# Side-chain variants of a minibinder against an addiction module antidote protein

The starting design is a 70-residue minibinder that lays two helices against a largely helical surface of its target, an addiction module antidote protein from Pseudomonadota.

Target sequence: MSKRDSSYEDYLLEALKDPQEAAGYIEAALELGEPAVLLLALRQVAKAHGMAEVARRAHMGDKSLFRALSASGNPTLTTIHKVLHAVGLRLSVEVEQPAKRPKTRSQPKPRAQVAAVRA

Starting binder sequence: GEEERRRNRPLARFFDKLVRLYLQLKAETGDEGLLDRTKRRMAERIRRILREDPGVVPSPMTRRFLREAQ

Here is the predicted structure of the unmutated complex.
């Protein structure tokens, strides 16, 4: 059985092993403003890196991490911070800009790195 | 030109990330309200960017998403 013929999730998880792809995925989820969407993004990035491995790096039990990132989870800011660091990412903040367009890190653009866009 | 096309590829990749995120959400939840709100916000955001950067060429996947989000 080929990985290409499995589920869309398998394809996505392979892509999310790349830190740049993972960061962009989480940033897209944040800009949509729905907590459930952020949880989904975090869970899939964690799955891509290995849930048990992320739990170890975050100093959490496997069940605790799984529960925190589940669809019904409500992780603390500390938990989110630990999960991001476990996958090689960190939180940063930028001055909020009116919805002009999303920032990309591969183009020479103004210095706004991550912004929440008003809905 | 070629510099403009190179500049625009990251935006097209960003659109694909949004669409992939929606597809995964759709596979995970039956919450129709959440799905509808997310679909509409993603489509509106992509369309706004396309108006501001008309040189961006969205992928076939993004174009299909936009048609279905009408």
């Amino acid at each position: 059985m080929s990985k290409r013929d499995s589920s869309y999730e398998d394809y996505l998880l392979e892509a999310l092993k790349d830190p740049q792809e993972a960061a962009g995925y989480i940033e897209a989820a944040l800009e949509l403003g729905e907590p459930a969407v952020l949880l989904l993004a975090l869970r899939q990035v964690a799955k891509a890196h290995g849930m048990a491995e992320v739990a170890r790096r975050a100093h959490m039990g496997d069940k605790s991490l799984f529960r925190a990132l589940s669809a019904s989870g409500n992780p603390t800011l500390t938990t989110i911070h630990k999960v991001l660091h476990a996958v090689g990412l960190r939180l940063s903040v930028e001055v909020e800009q009116p919805a002009k367009r999303p920032k990309t890190r591969s183009q020479p653009k103004p210095r706004a790195q991550v912004a929440a866009v008003r809905a | 030109g070629e510099e403009e096309r190179r500049r625009n590829r990251p935006l097209a990749r960003f659109f694909d990330k949004l669409v992939r995120l929606y597809l995964q959400l759709k596979a995970e939840t039956g919450d129709e309200g959440l799905l509808d709100r997310t679909k509409r916000r993603m489509a509106e955001r992509i369309r706004r960017i396309l108006r501001e950067d008309p040189g961006v060429v969205p992928s076939p996947m993004t174009r299909r998403f936009l048609r279905e989000a009408q």

On the binder's first helix, F14, L18, L21 and L25 cover a hydrophobic patch formed by target Y25, A28, A29, V37 and L40, while binder R20 and Q24 reach target Y8. Salt bridges flank this patch, joining binder R13 and K17 to target E21, and binder E28 to target R43.

From the second helix, binder R41 and M42 rest against target L32, and binder R37 and R45 pair with target E34 and E31, respectively. In the following loop, binder D53 pairs with target R101.

All structures and binding changes here are computed predictions, not measurements. Each round makes one mutation in the template, the best binder so far.

## Round 1: D53E

The binder is modified through D53E, and its predicted affinity for the target holds steady. Glutamate keeps the negative charge of this loop residue but does not keep its salt bridge to target R101, which suggests that the pairing contributes little. The starting design remains the template.

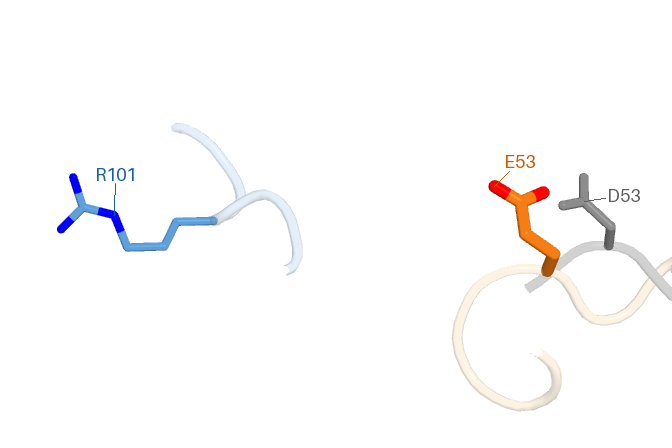
D53E beside target R101, with the old side chain in gray, the new one in orange and the target in blue. The close-ups each come from a single predicted structure, whose polar contacts are dashed; some don't hold up in repeat predictions, and the text doesn't count them.

## Round 2: E28L

Judged against the template, E28L confers diminished predicted binding. Leucine removes the charge with which the first helix engages target R43, a plausible cause of the decline. The variant cannot be placed reliably on the target, however, so its contacts are unknown and the explanation is tentative. The binder keeps E28.

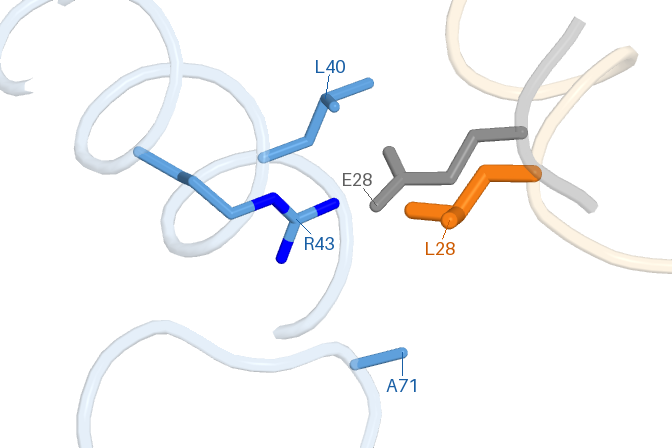
E28L with target L40, R43 and A71.

## Round 3: K17R

The K17R variant's affinity is estimated to be far higher than that of the template. Arginine preserves this first-helix position's salt bridge to target E21 and lies against target G24, whereas lysine lay against E21 and Y25. Binder F14 gains target E31 and binder L21 gains target A28, although binder R20 leaves target Y8 and Y11 and binder R45 fits less closely against target E31.

Since the charge is unchanged, the benefit may come from arginine's longer reach and flat guanidinium group, which could let the helix settle better. K17R enters the template.

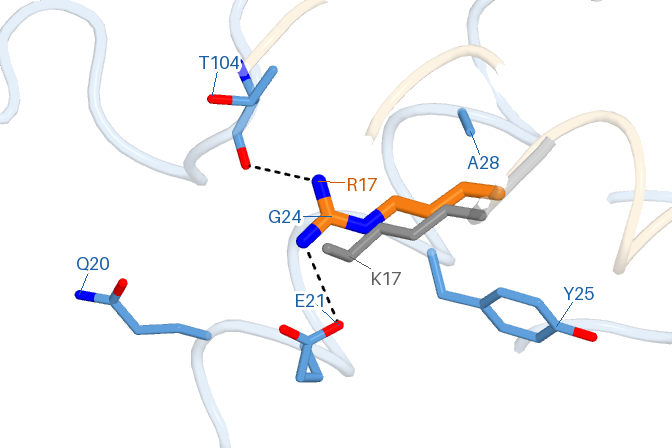
K17R among target Q20, E21, G24, Y25 and A28.

## Round 4: R45I

The modelled grip of the R45I variant on the target tightens. This second-helix position trades a salt bridge with target E31 for nonpolar contact with the same residue. Nearby, binder R41 gives up a salt bridge to target E34, hydrogen-bonds to the backbone of target E31 and settles against target L32. Binder L21 also gains target L32 while losing target A41.

A compact hydrophobic side chain may suit the aliphatic stem of the glutamate and let neighbouring residues fit more closely. R45I is carried forward.

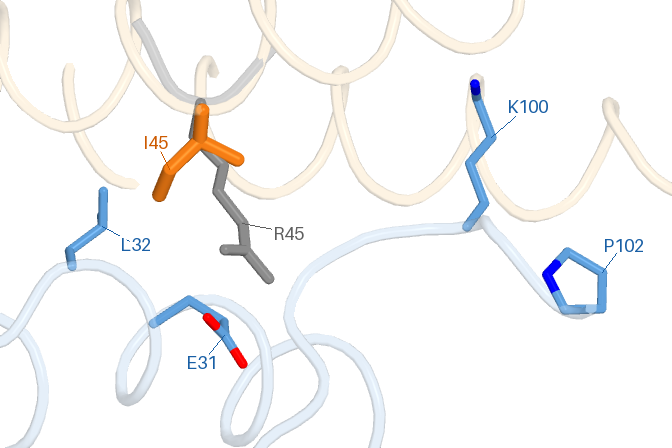
R45I with target E31, L32, K100 and P102.

## Round 5: M42A

If the binder undergoes M42A, its complex with the target is expected to form more readily. Methionine on the second helix leans on target L32, which alanine only grazes. New contacts appear along the first helix: binder L11 meets target R101, binder R20 hydrogen-bonds to target Y8, and binder L21 regains target A41. Removing bulk at one point may thus improve the fit elsewhere. M42A joins the template.

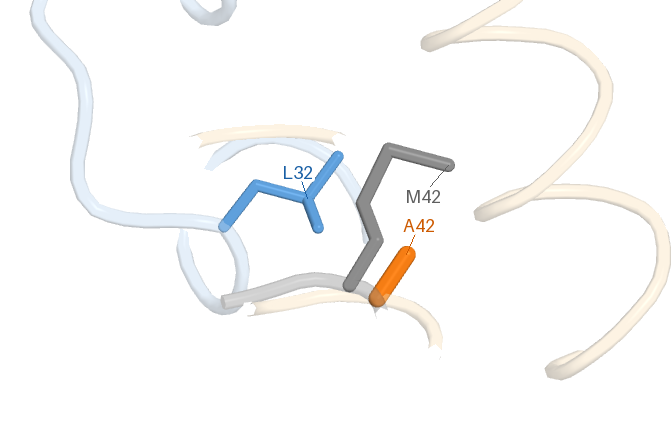
M42A next to target L32.

## Round 6: D53Y

With D53Y, predicted binding stays put. The binder's loop loses its salt bridge to target R101, and the aromatic ring finds no lasting partner. As with glutamate at this position, the bridge appears dispensable. The template is unchanged.

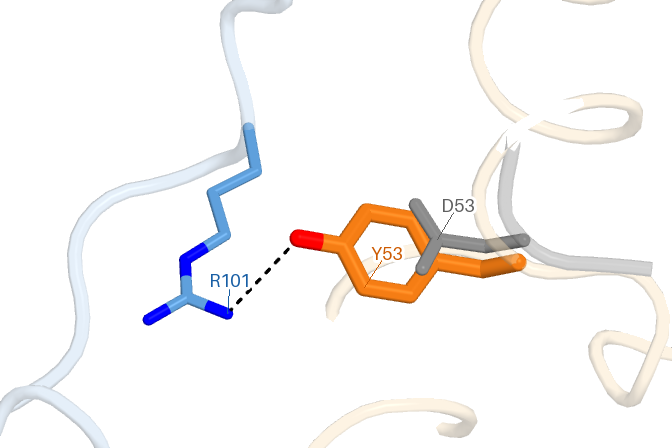
D53Y beside target R101.

## Round 7: A27I

The mutation A27I leaves computed affinity essentially level. Alanine at this first-helix position has no consistent contact with the target, and isoleucine merely brushes target M1. Binder L25 gains target V37, but the larger side chain probably remains too exposed to help. The mutation is not retained.

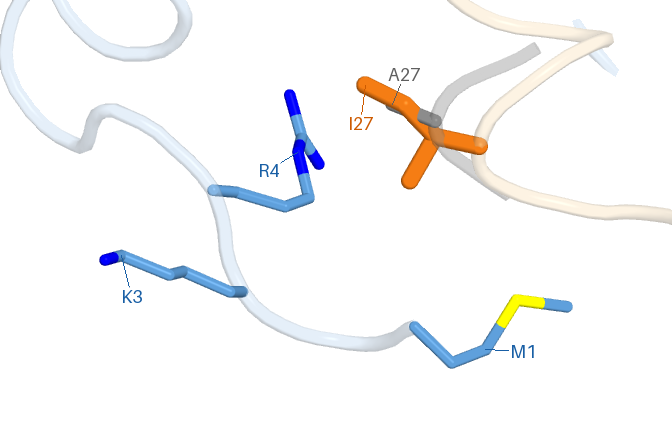
A27I near target M1, K3 and R4.

## Round 8: L21E

Relative to the template, L21E confers greatly diminished predicted binding. Leucine sits at the centre of the first helix's binding face, among target Y25, A28, A29, L32, V37 and A41. Glutamate stays in this pocket and hydrogen-bonds to the backbone of target A29, but loses target A28 and A41. The hydrogen bond from binder R20 to target Y8 also disappears.

The likely cost is stripping water from a carboxylate and burying it without a countercharge, which the new hydrogen bond would hardly repay. The template keeps L21.

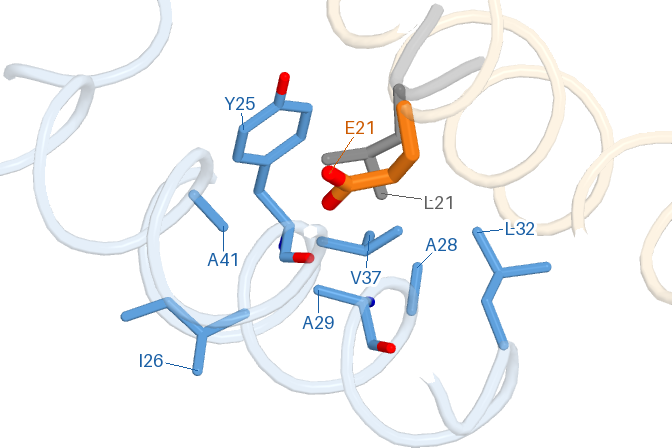
L21E among target Y25, A28, A29, L32, V37 and A41.

## Round 9: R48M

The R48M variant's affinity is estimated to be close to that of the template. Arginine on the second helix only skims target A99, and methionine makes no persistent contact. With so little interaction at stake, the charge seems to matter little, and the template stands.

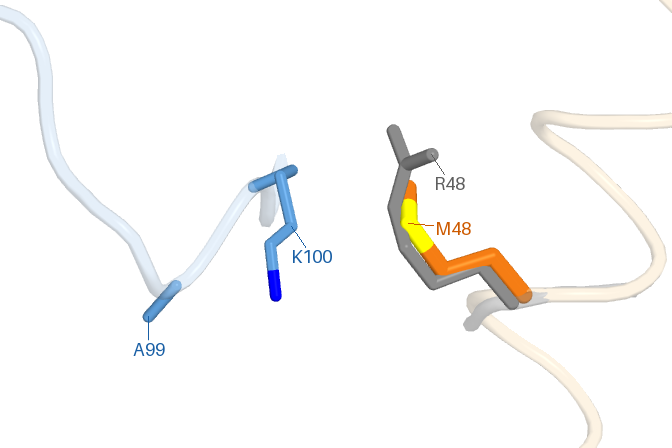
R48M near target A99 and K100.

## Round 10: R41K

The predicted grip of the R41K variant neither tightens nor loosens. Lysine still lies against target L32 but lacks arginine's hydrogen bond to the backbone of target E31. Binder L11 and L21 also lose target R101 and A41, respectively. The aliphatic stem and positive charge common to both side chains may be sufficient here. Arginine stays in the template.

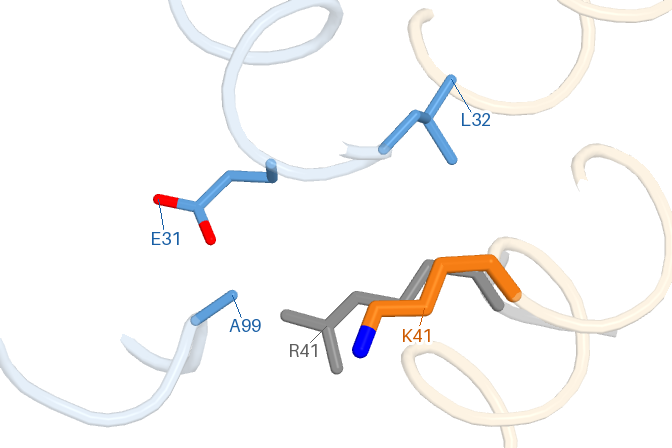
R41K with target E31, L32 and A99.

## Round 11: A27S

If the binder takes on A27S, its complex is expected to form about as readily. Serine, like alanine, has no stable partner on the target, and binder R20 loses its hold on target Y8 without evident cost. Together with the isoleucine result, this suggests a permissive position at the rim of the interface. The binder keeps A27.

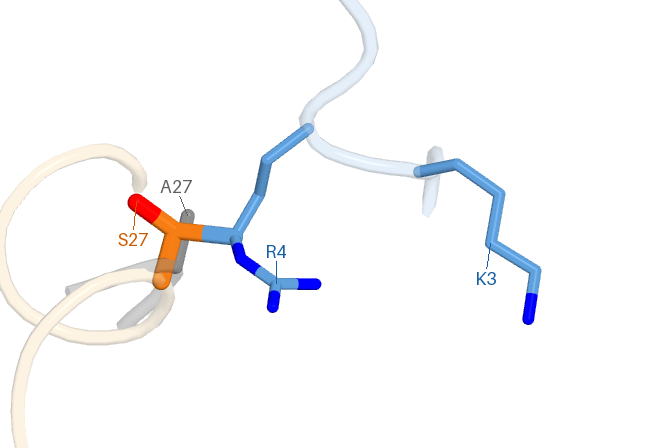
A27S near target K3 and R4.

## Round 12: Q24M

For Q24M, computed binding stays about where it was. Glutamine on the first helix touches target L12, L40 and Q44 and hydrogen-bonds to the last of these. Methionine keeps contact with target L12 and Q44 but loses L40 and the hydrogen bond, while binder R20 again parts from target Y8. Filling this space may matter more than polarity. The mutation is not adopted.

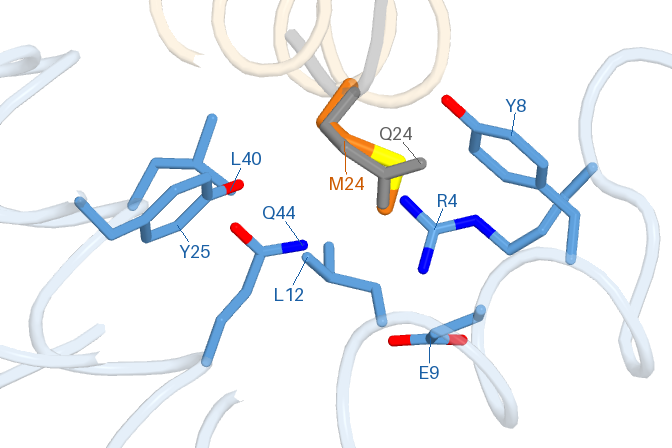
Q24M among target Y8, L12, L40 and Q44.

## Round 13: I49T

The binder is altered by I49T, and its predicted affinity holds steady. The smaller, more polar threonine loses the second helix's contact with target K100, and binder L11 and D53 both release target R101. This target loop therefore seems to supply little of the predicted binding. The template retains I49.

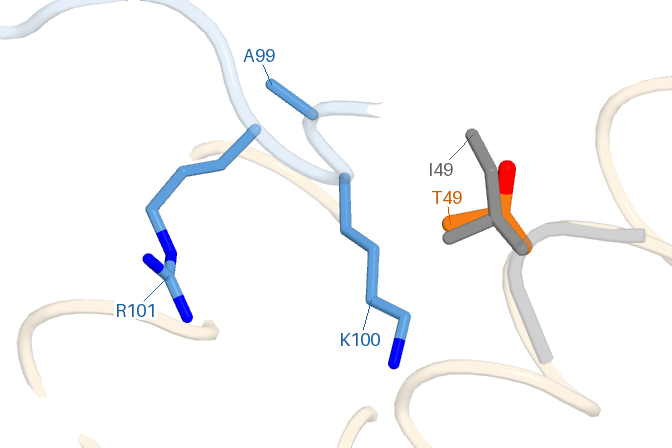
I49T with target A99, K100 and R101.

## Round 14: I45L

Compared with the template, I45L confers no clear change in modelled binding. Leucine remains against target E31 but no longer reaches target A99. Binder L25 gains target V37, binder T38 gains target L32, and binder E52 pairs with target R101 as binder L11 leaves it. Either aliphatic isomer apparently serves, and isoleucine is kept.

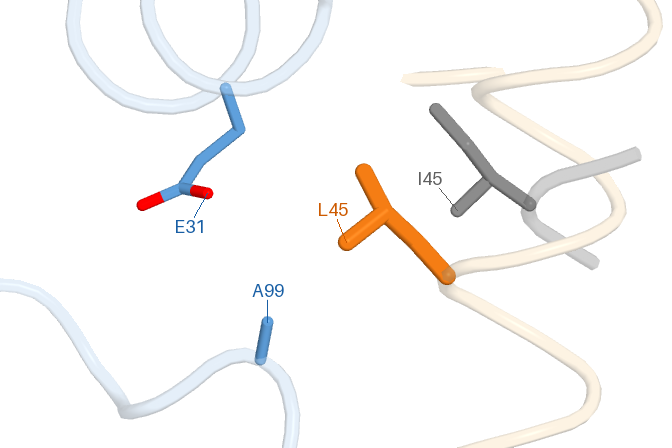
I45L beside target E31 and A99.

## Round 15: E52K

The estimated affinity of the E52K variant is near that of the template. Neither side chain at this second-helix position engages the target consistently, which may explain why charge reversal is tolerated. Binder L25 and T38 gain target V37 and L32, respectively, while binder D53 loses target R101. The mutation is set aside.

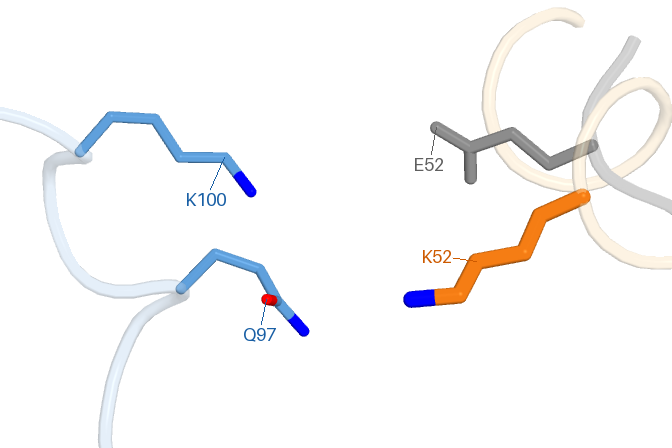
E52K near target Q97 and K100.

## Round 16: E28D

The computed grip of the E28D variant is neither tighter nor looser. Although shorter, aspartate maintains the salt bridge to target R43 and also touches target L40. Binder L25 gains target V37, and binder L21 loses target A41. Set beside the decline with leucine, this suggests that negative charge matters more than length here. The template keeps E28.

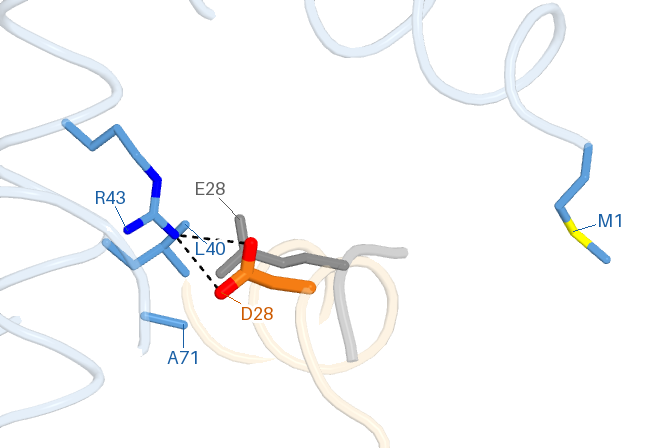
E28D with target L40, R43 and A71.

## The design carrying K17R + R45I + M42A

The best design of the series carries K17R + R45I + M42A. It is predicted to bind far better than the starting design, and its interface is modelled with confidence.

Final binder sequence: GEEERRRNRPLARFFDRLVRLYLQLKAETGDEGLLDRTKRRAAEIIRRILREDPGVVPSPMTRRFLREAQ

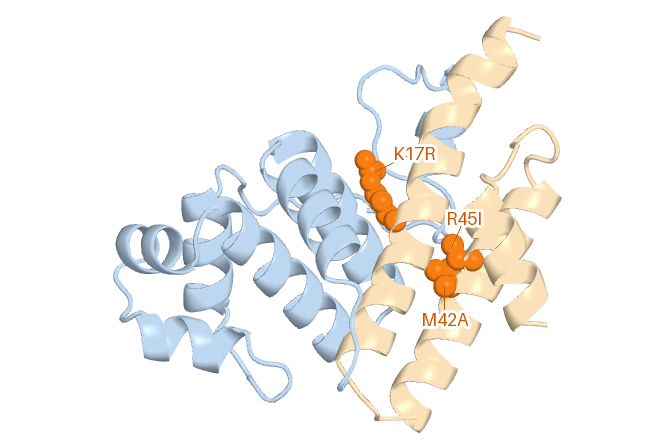
The whole final complex, with the target in pale blue, the binder in pale orange and the side chains of K17R + R45I + M42A as orange spheres.

## What the target asks of a binder

The predictions favor a first helix with a hydrophobic centre and charged flanks. Binder L21 fills the pocket around target Y25, A29 and V37, supported by binder F14, L18 and L25, which are not varied here. On one flank, binder position 17 does much better with arginine than lysine opposite target E21. On the other, binder position 28 favors an acid of either length opposite target R43.

On the second helix, the predictions favor modest, nonpolar side chains near target E31 and L32: alanine over methionine at binder position 42, and isoleucine or leucine at position 45, even at the expense of arginine's salt bridge. Binder position 41 accepts arginine or lysine, and position 24 on the first helix accepts glutamine or methionine. The peripheral binder positions 27, 48, 49, 52 and 53 are indifferent to the substitutions tried.

The changes to avoid, on these predictions, are replacing the acid at binder position 28 with a hydrophobic residue and, above all, burying a negative charge at binder position 21.